Engineer: The target is the molybdopterin synthase catalytic subunit from Alphaproteobacteria.

Target sequence: MIRIQTEPLSPGEWLETFSRDRETTGAVASFTGLTRGGAGIERLVLDAYPGFTETVMEGIEAEARDRFEVQDVLAVHRWGPIGVGEPIIFVAVAAAHRRAAFEACDFLMDQFKVRAPFWKKEEGPDGVRWVEPRLQDHDDLARWAPGTL

Starting binder: MSIEEIINERYEEAHKEVKKLFSKLMAAGVSLEVILKIHRKLQKEFNDEMKELKELGEEEEKQ

This is the structural model for those sequences.
């Protein structure tokens, strides 16, 4: 399931609920992304495109399900104003085996960081700064391209 | 109005326009891949514009 929301994330609670009552699952892998501070940043503001942003992320989930042997996916991305140290994304993957769970979780995060459509700005006492994907984010995406391994 | 206020106002206008455009493209059945390419192009063009405006504002403040 893919969801976006402006409310704070509850990664611990969601991980417990996601893992419960599974009979054929051998592994659950998860990732919680946090908003980092520094350079006078007080918060990050993400502007999403409700409907469209989710549809893109759902397509990415479908790619992960096609590429890896996974049983279930939960991804929740926060948008709106997000304070430093607050969770911005939670991803959980259930699979029969740990390799598929970890790789799919890592794949989803690499894809979401670059392909999920948000406009990002950083806010601080000295003003606003726009944000572009980092060179590392594009390098991480390239790891999953056909013919690079 | 400061350069920074102009930049923020331009950002809000651009995002609103992009939202409208994407709603129309989705309703017309344009593929998600094409819409994503448009988003990346528009975001890059906006960031380049804001960079130029910020540089001009810094030059003016040195006067």
């Amino acid at each position: 399931m893919i969801r976006i929301q402006t409310e704070p994330l509850s990664p611990g609670e969601w991980l417990e609920t996601f893992s419960r009552d599974r009979e054929t699952t051998g592994a659950v892998a998860s990732f919680t992304g946090l908003t980092r501070g520094g350079a006078g940043i007080e918060r990050l503001v993400l502007d999403a495109y409700p409907g469209f942003t989710e549809t893109v992320m759902e397509g990415i989930e479908a790619e992960a399900r096609d590429r890896f042997e996974v049983q279930d996916v939960l991804a929740v991305h926060r948008w709106g104003p997000i304070g430093v140290g607050e969770p911005i994304i939670f991803v959980a993957v259930a699979a029969a085996h740990r390799r598929a769970a970890f790789e799919a979780c890592d794949f989803l995060m690499d894809q979401f960081k670059v392909r999920a459509p948000f406009w990002k700005k950083e806010e601080g006492p000295d003003g606003v700064r726009w944000v572009e994907p980092r060179l590392q984010d594009h390098d991480d995406l390239a790891r999953w391209a056909p013919g690079t391994l | 109005m400061s350069i920074e206020e102009i930049i923020n106002e331009r950002y809000e206008e651009a995002h609103k326009e992009v939202k409208k455009l994407f709603s129309k493209l989705m309703a017309a059945g344009v593929s998600l891949e094409v819409i994503l390419k448009i988003h990346r192009k528009l975001q890059k063009e906006f960031n380049d514009e804001m960079k130029e405006l910020k540089e001009l504002g810094e030059e003016e403040e040195k006067q």

Analyst: All structures and outcomes discussed here are computed predictions, not laboratory measurements.

Engineer: What does N47→F do in the binder's second helix?

Analyst: N47 has no reliable contacts, since the starting binder cannot be placed with confidence. This candidate is far superior by the score and becomes the current lead. F47 lies against target W130, V131, E132 and P133, where its ring probably helps settle the helix by covering nonpolar surface.

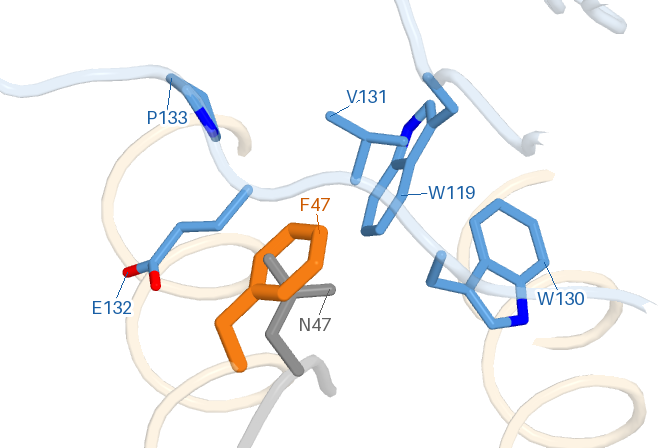
N47→F beside target W130, V131, E132 and P133, with the old side chain gray, the new one orange and target residues blue. Dashes in these pictures mark polar contacts in a single prediction; the discussion ignores those that don't recur across predictions.

Engineer: Binder F46 touches target W119 and W130, next to F47's patch. What about F46→W/F47→W?

Analyst: It is far inferior by the score, and the binder no longer has a dependable placement. The larger rings may not fit, though either substitution could be responsible.

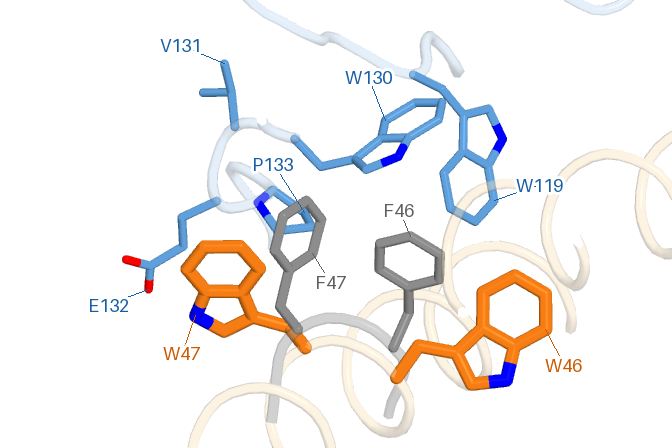
F46→W/F47→W with target W119, W130 and P133.

Engineer: In the first helix, binder Y11 only grazes target W130. How does Y11→H fare?

Analyst: By the score it is far inferior, with no convincing position on the target. So slight a contact does not explain so large a loss.

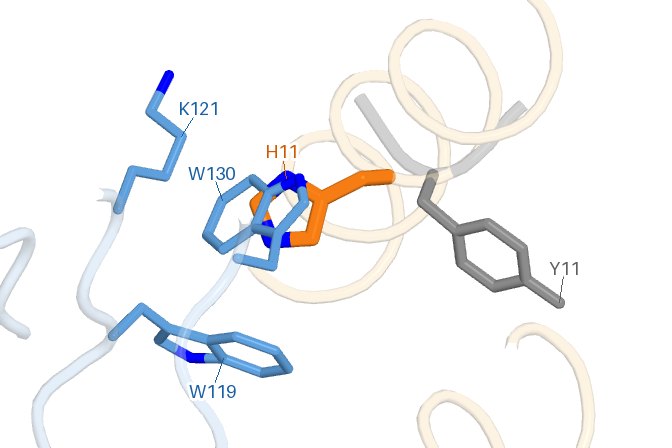
Y11→H laid onto the earlier design's pose, near target W119, K121 and W130.

Engineer: And K19→G/L32→A? Binder K19 touches target Y49, forms a salt bridge with D47 and hydrogen-bonds to the A48 backbone. L32, in the second helix, meets target F52 and T55.

Analyst: The score is about level, so neither is kept. Both small residues merely brush the target. New hydrogen bonds, from binder N8 to target K121 and binder Y11 to target D47, may compensate.

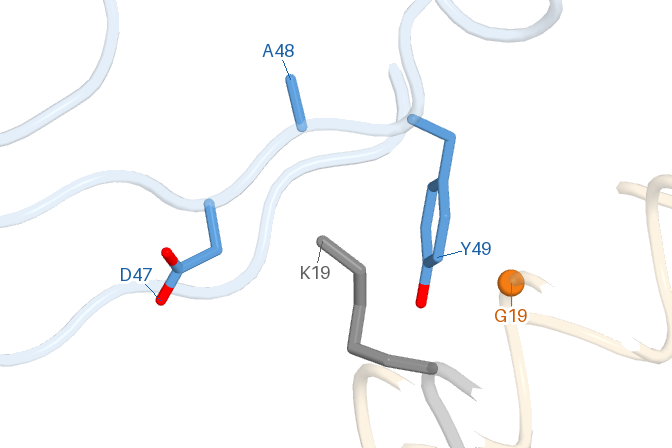
K19→G with target D47, A48 and Y49.

Engineer: What about H15→F/F22→I in the first helix? H15 hydrogen-bonds to target D47 and touches W119 and W130, while F22 rests on target Y49.

Analyst: This pair is far superior by the score and joins F47 in the current lead. F15 loses the hydrogen bond and contacts target D47, Y49 and W119, while I22 reaches both Y49 and F52. Better nonpolar packing is plausible, but this candidate cannot separate the two substitutions.

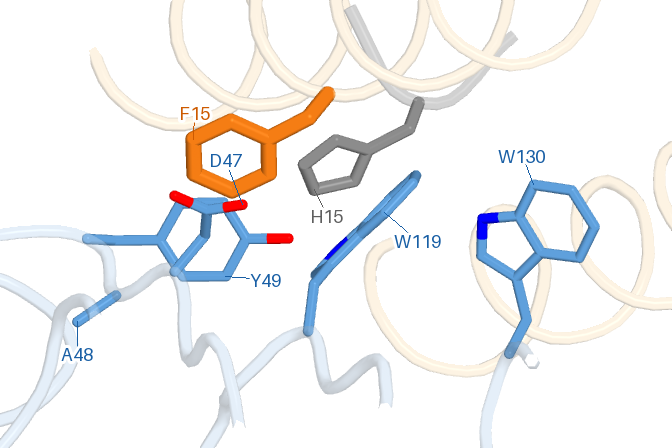
H15→F among target D47, Y49, W119 and W130.

Engineer: Binder F46 now touches target W119, and F47 covers target W130, V131 and E132. What happens with F46→I/F47→S?

Analyst: It roughly ties the current lead, which stays. I46 still meets W119, but S47 only skims target W130 and P133. Binder N8 gains contact with target R129 and a hydrogen bond to the W130 backbone, perhaps offsetting the missing ring.

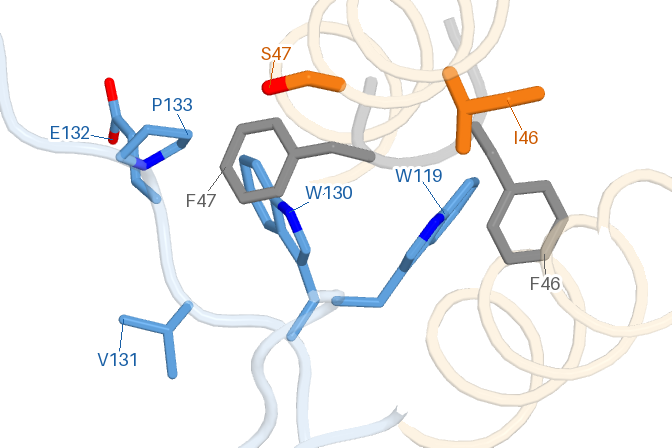
F46→I/F47→S near target W119, W130 and P133.

Engineer: And Y11→N/F47→Y? In the current lead, Y11 lies against target W119, K121 and W130, and F47 against W130 through E132.

Analyst: That candidate is far inferior by the score. N11 retains only W130, whereas Y47 keeps its patch and adds a hydrogen bond to the target's V131 backbone. Losing Y11 seems the likelier cause, given Y11→H, but it is not isolated here.

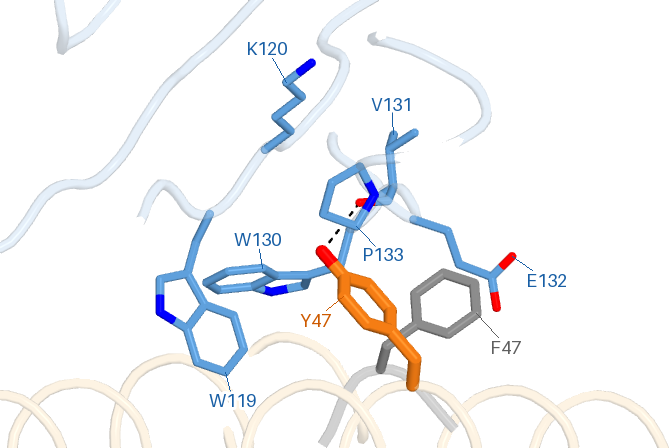
F47→Y beside target W130, V131, E132 and P133.

Engineer: Binder I7 touches target W130, and binder R40 sits near the similarly charged target R115. What does I7→L/R40→W give?

Analyst: Essentially the same score, so the current lead stands. L7 keeps the W130 contact and W40 leans on R115. Removing the repulsion brings no evident benefit in this pair, suggesting that it costs little.

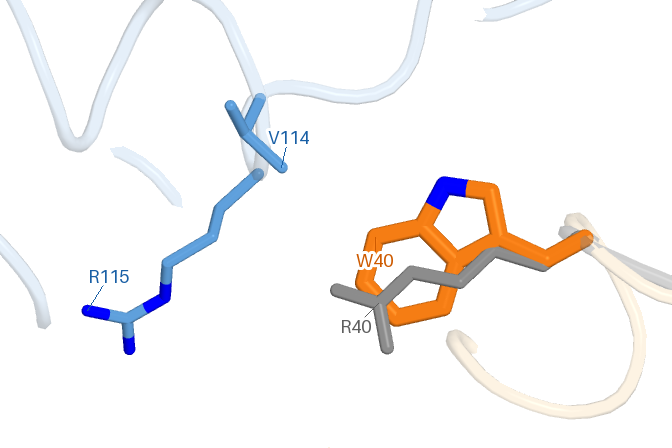
R40→W with target V114 and R115.

Engineer: How about I35→W/H39→F in the second helix? I35 meets target F52, while H39 touches target P117 and hydrogen-bonds to Y49.

Analyst: The result is far inferior by the score, and the binder's placement becomes uncertain. Crowding by tryptophan, loss of the histidine's hydrogen bond, or both could account for it.

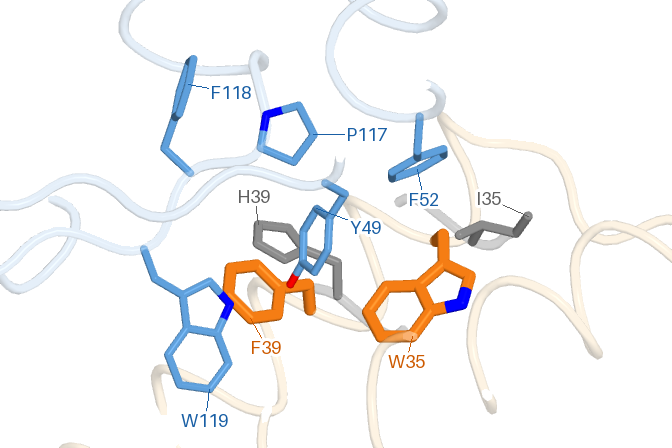
I35→W/H39→F laid onto the earlier design's pose, near target Y49, F52 and P117.

Engineer: Binder F15 contacts target D47, Y49 and W119. What does the reversal F15→H do alone?

Analyst: It scores about even and is not adopted. H15 regains its hydrogen bond to D47, and binder K19 its salt bridge, while Y11 loses some packing. These may balance out, which points to F22→I as the source of the earlier pair's gain.

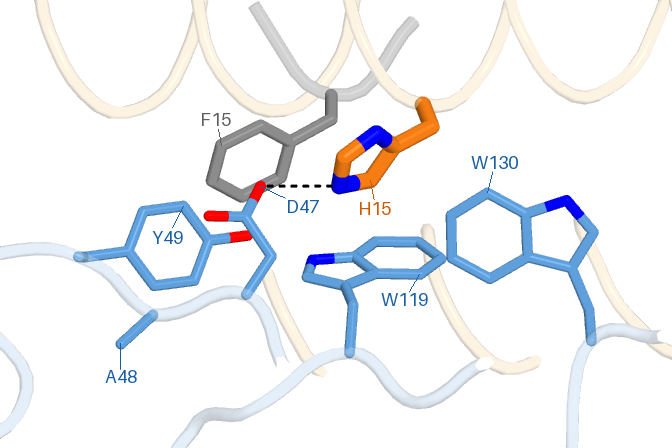
F15→H among target D47, Y49, W119 and W130.

Engineer: Binder I22 rests on target Y49 and F52. What about I22→N?

Analyst: By the score, far inferior. N22 keeps F52 but loses Y49, and binder V18 and L36 lose contact with Y49 and F52 respectively. A polar amide probably suits this aromatic patch poorly.

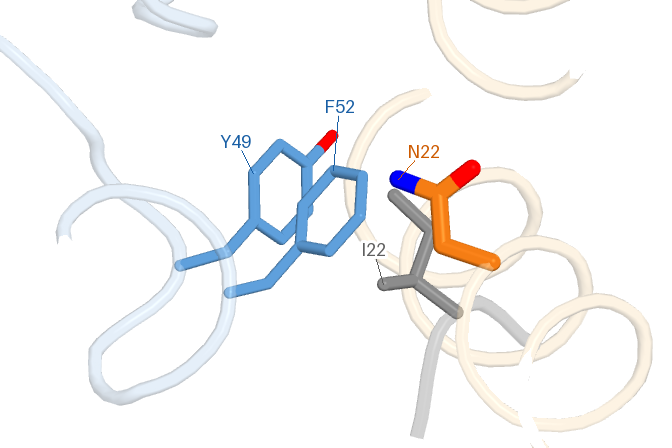
I22→N with target Y49 and F52.

Engineer: And V18→F/K19→Y? Both first-helix residues touch target Y49, and V18 also meets target W119.

Analyst: This candidate is inferior by the score. F18 keeps the same partners, and Y19 adds packing and a backbone hydrogen bond at target P50. However, binder I7, Y11 and A14 each lose a contact, so the added bulk may displace the helix.

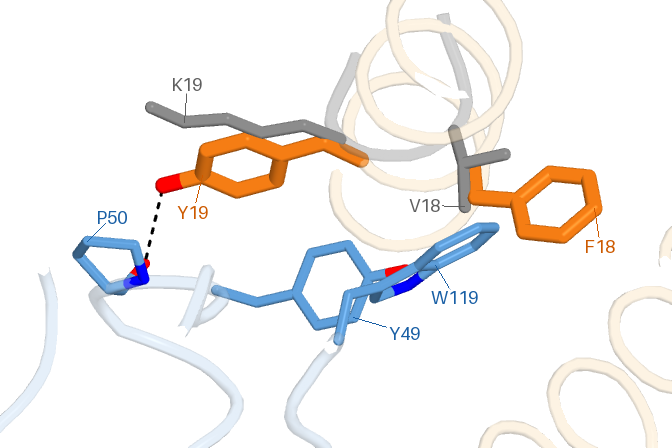
V18→F/K19→Y near target Y49, P50 and W119.

Engineer: What follows from Y11→D/M50→I? Y11 contacts target W119, K121 and W130, and M50, in the second helix, also touches W130.

Analyst: The pair is inferior to the current lead by the score. I50 still reaches W130, but D11 makes no lasting contact. A short, charged side chain probably cannot replace the tyrosine's packing, although I50 may contribute to the loss.

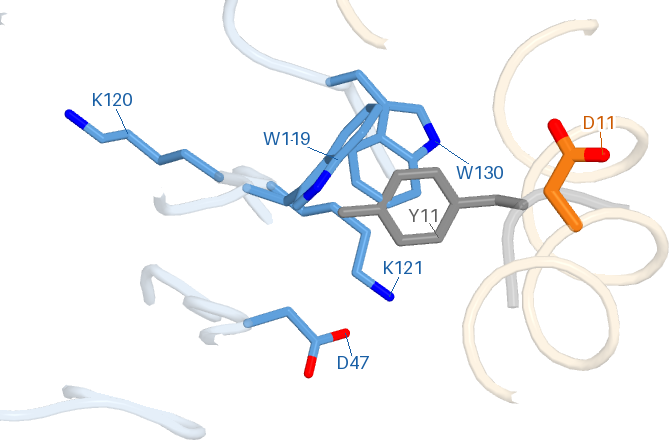
Y11→D with target D47, W119, K121 and W130.

Engineer: How does F15→H/L32→A fare? F15 lies against target D47, Y49 and W119, and L32 against target F52 and T55.

Analyst: It is superior by the score, and both substitutions enter the current lead. H15 hydrogen-bonds to D47 again, binder E12 gains a hydrogen bond to target W130, and A32 hardly reaches F52 and T55. Since F15→H alone is neutral, alanine appears to help in this setting, though its own contacts do not show why.

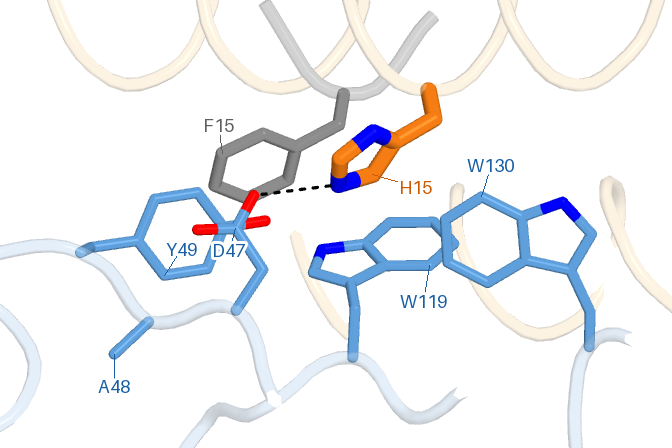
F15→H beside target D47, A48, Y49, W119 and W130.

Engineer: Binder I35 touches target F52, and F47 spans target W130 through P133. What about I35→L/F47→L?

Analyst: That one comes out inferior by the score. L35 keeps F52, but L47 loses V131 and P133, and binder K51 loses its salt bridge to target E132. Thinner coverage there may matter, but serine at 47 is tolerated in another pairing, so L35 could also be responsible.

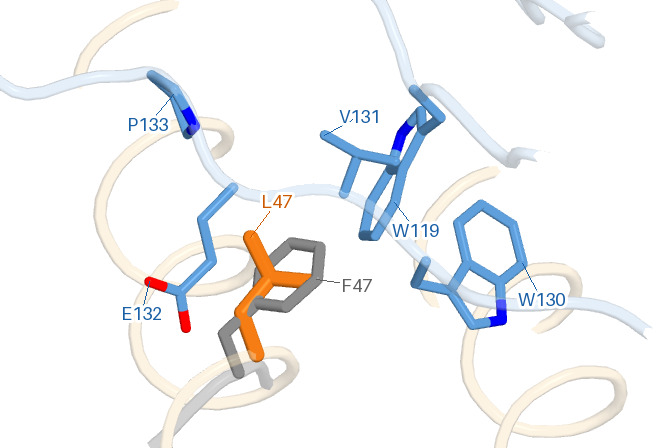
F47→L with target W130, V131, E132 and P133.

Engineer: And I22→V/H39→D? I22 now touches target Y49, while H39 hydrogen-bonds to Y49 and also contacts target P117 and W119.

Analyst: The candidate is far inferior by the score. V22 meets target Y49 and F52. D39 hydrogen-bonds to Y49 and W119 but gives up the packing against P117 and W119. Partly burying a charge may be costly, though neither substitution is tested alone.

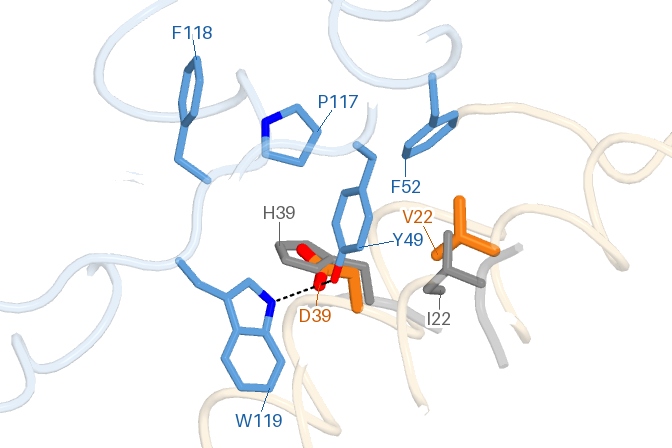
I22→V/H39→D among target Y49, F52, P117 and W119.

Engineer: Binder L36, in the second helix, sits against target F52, V56 and P117. What does L36→E do?

Analyst: It makes the design far inferior by the score. E36 keeps V56 and forms a salt bridge with target R115, but loses F52 and P117. The charge pair apparently cannot repay the lost hydrophobic packing.

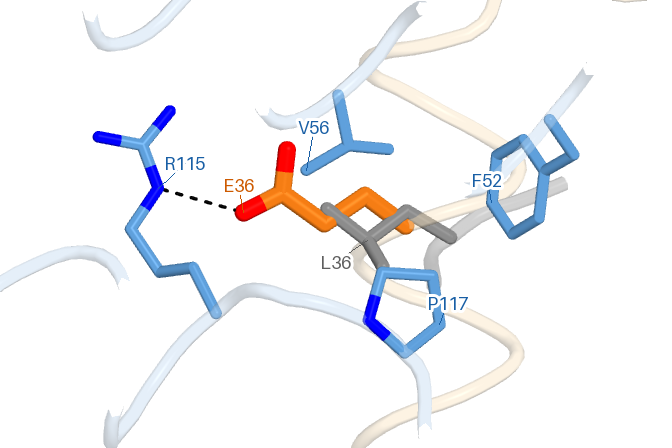
L36→E with target F52, V56, R115 and P117.

Engineer: Which design is best overall?

Analyst: The one carrying F22→I/L32→A/N47→F, with position 15 back at histidine. It is far superior to the start by the score, and its interface is predicted with confidence.

Final binder: MSIEEIINERYEEAHKEVKKLISKLMAAGVSAEVILKIHRKLQKEFFDEMKELKELGEEEEKQ

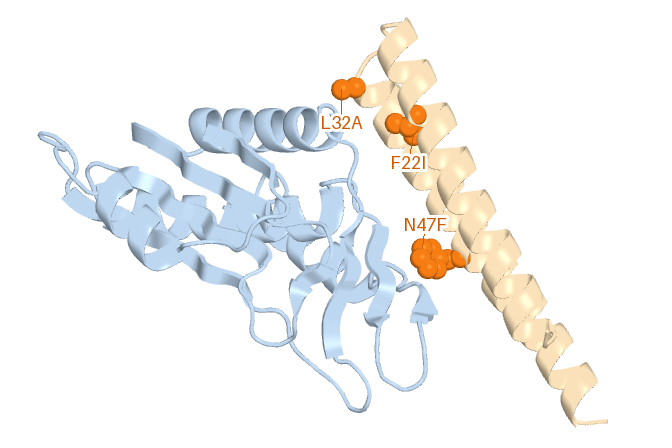
The whole final complex, with the target pale blue, the binder pale orange and side chains that differ from the start as orange spheres.

Engineer: What does this target want from a binder?

Analyst: The predictions favor nonpolar cover over two target regions. Around Y49, F52, V56 and P117, that means moderately sized aliphatic side chains: binder I22, I35 and L36, with a small alanine at 32. Around target W119 and W130 through P133, it means binder F46, F47 and M50. Phenylalanine at 47 is enough to give the starting binder a confident placement, although F46→I/F47→S shows that a later design can manage without it.

The favored polar contacts run from binder H15 and K19 to target D47, which appear replaceable, and from binder H39 to target Y49. Binder Y11 is worth keeping despite its variable contacts, since every candidate replacing it is inferior.

The predictions disfavor asparagine at 22 and glutamate at 36. With less certainty, because the substitutions come in pairs, they also disfavor replacing H39 or adding bulkier rings at 18, 19, 35, 46 and 47. An extra hydrogen bond or salt bridge is not expected to strengthen binding reliably when it costs hydrophobic packing.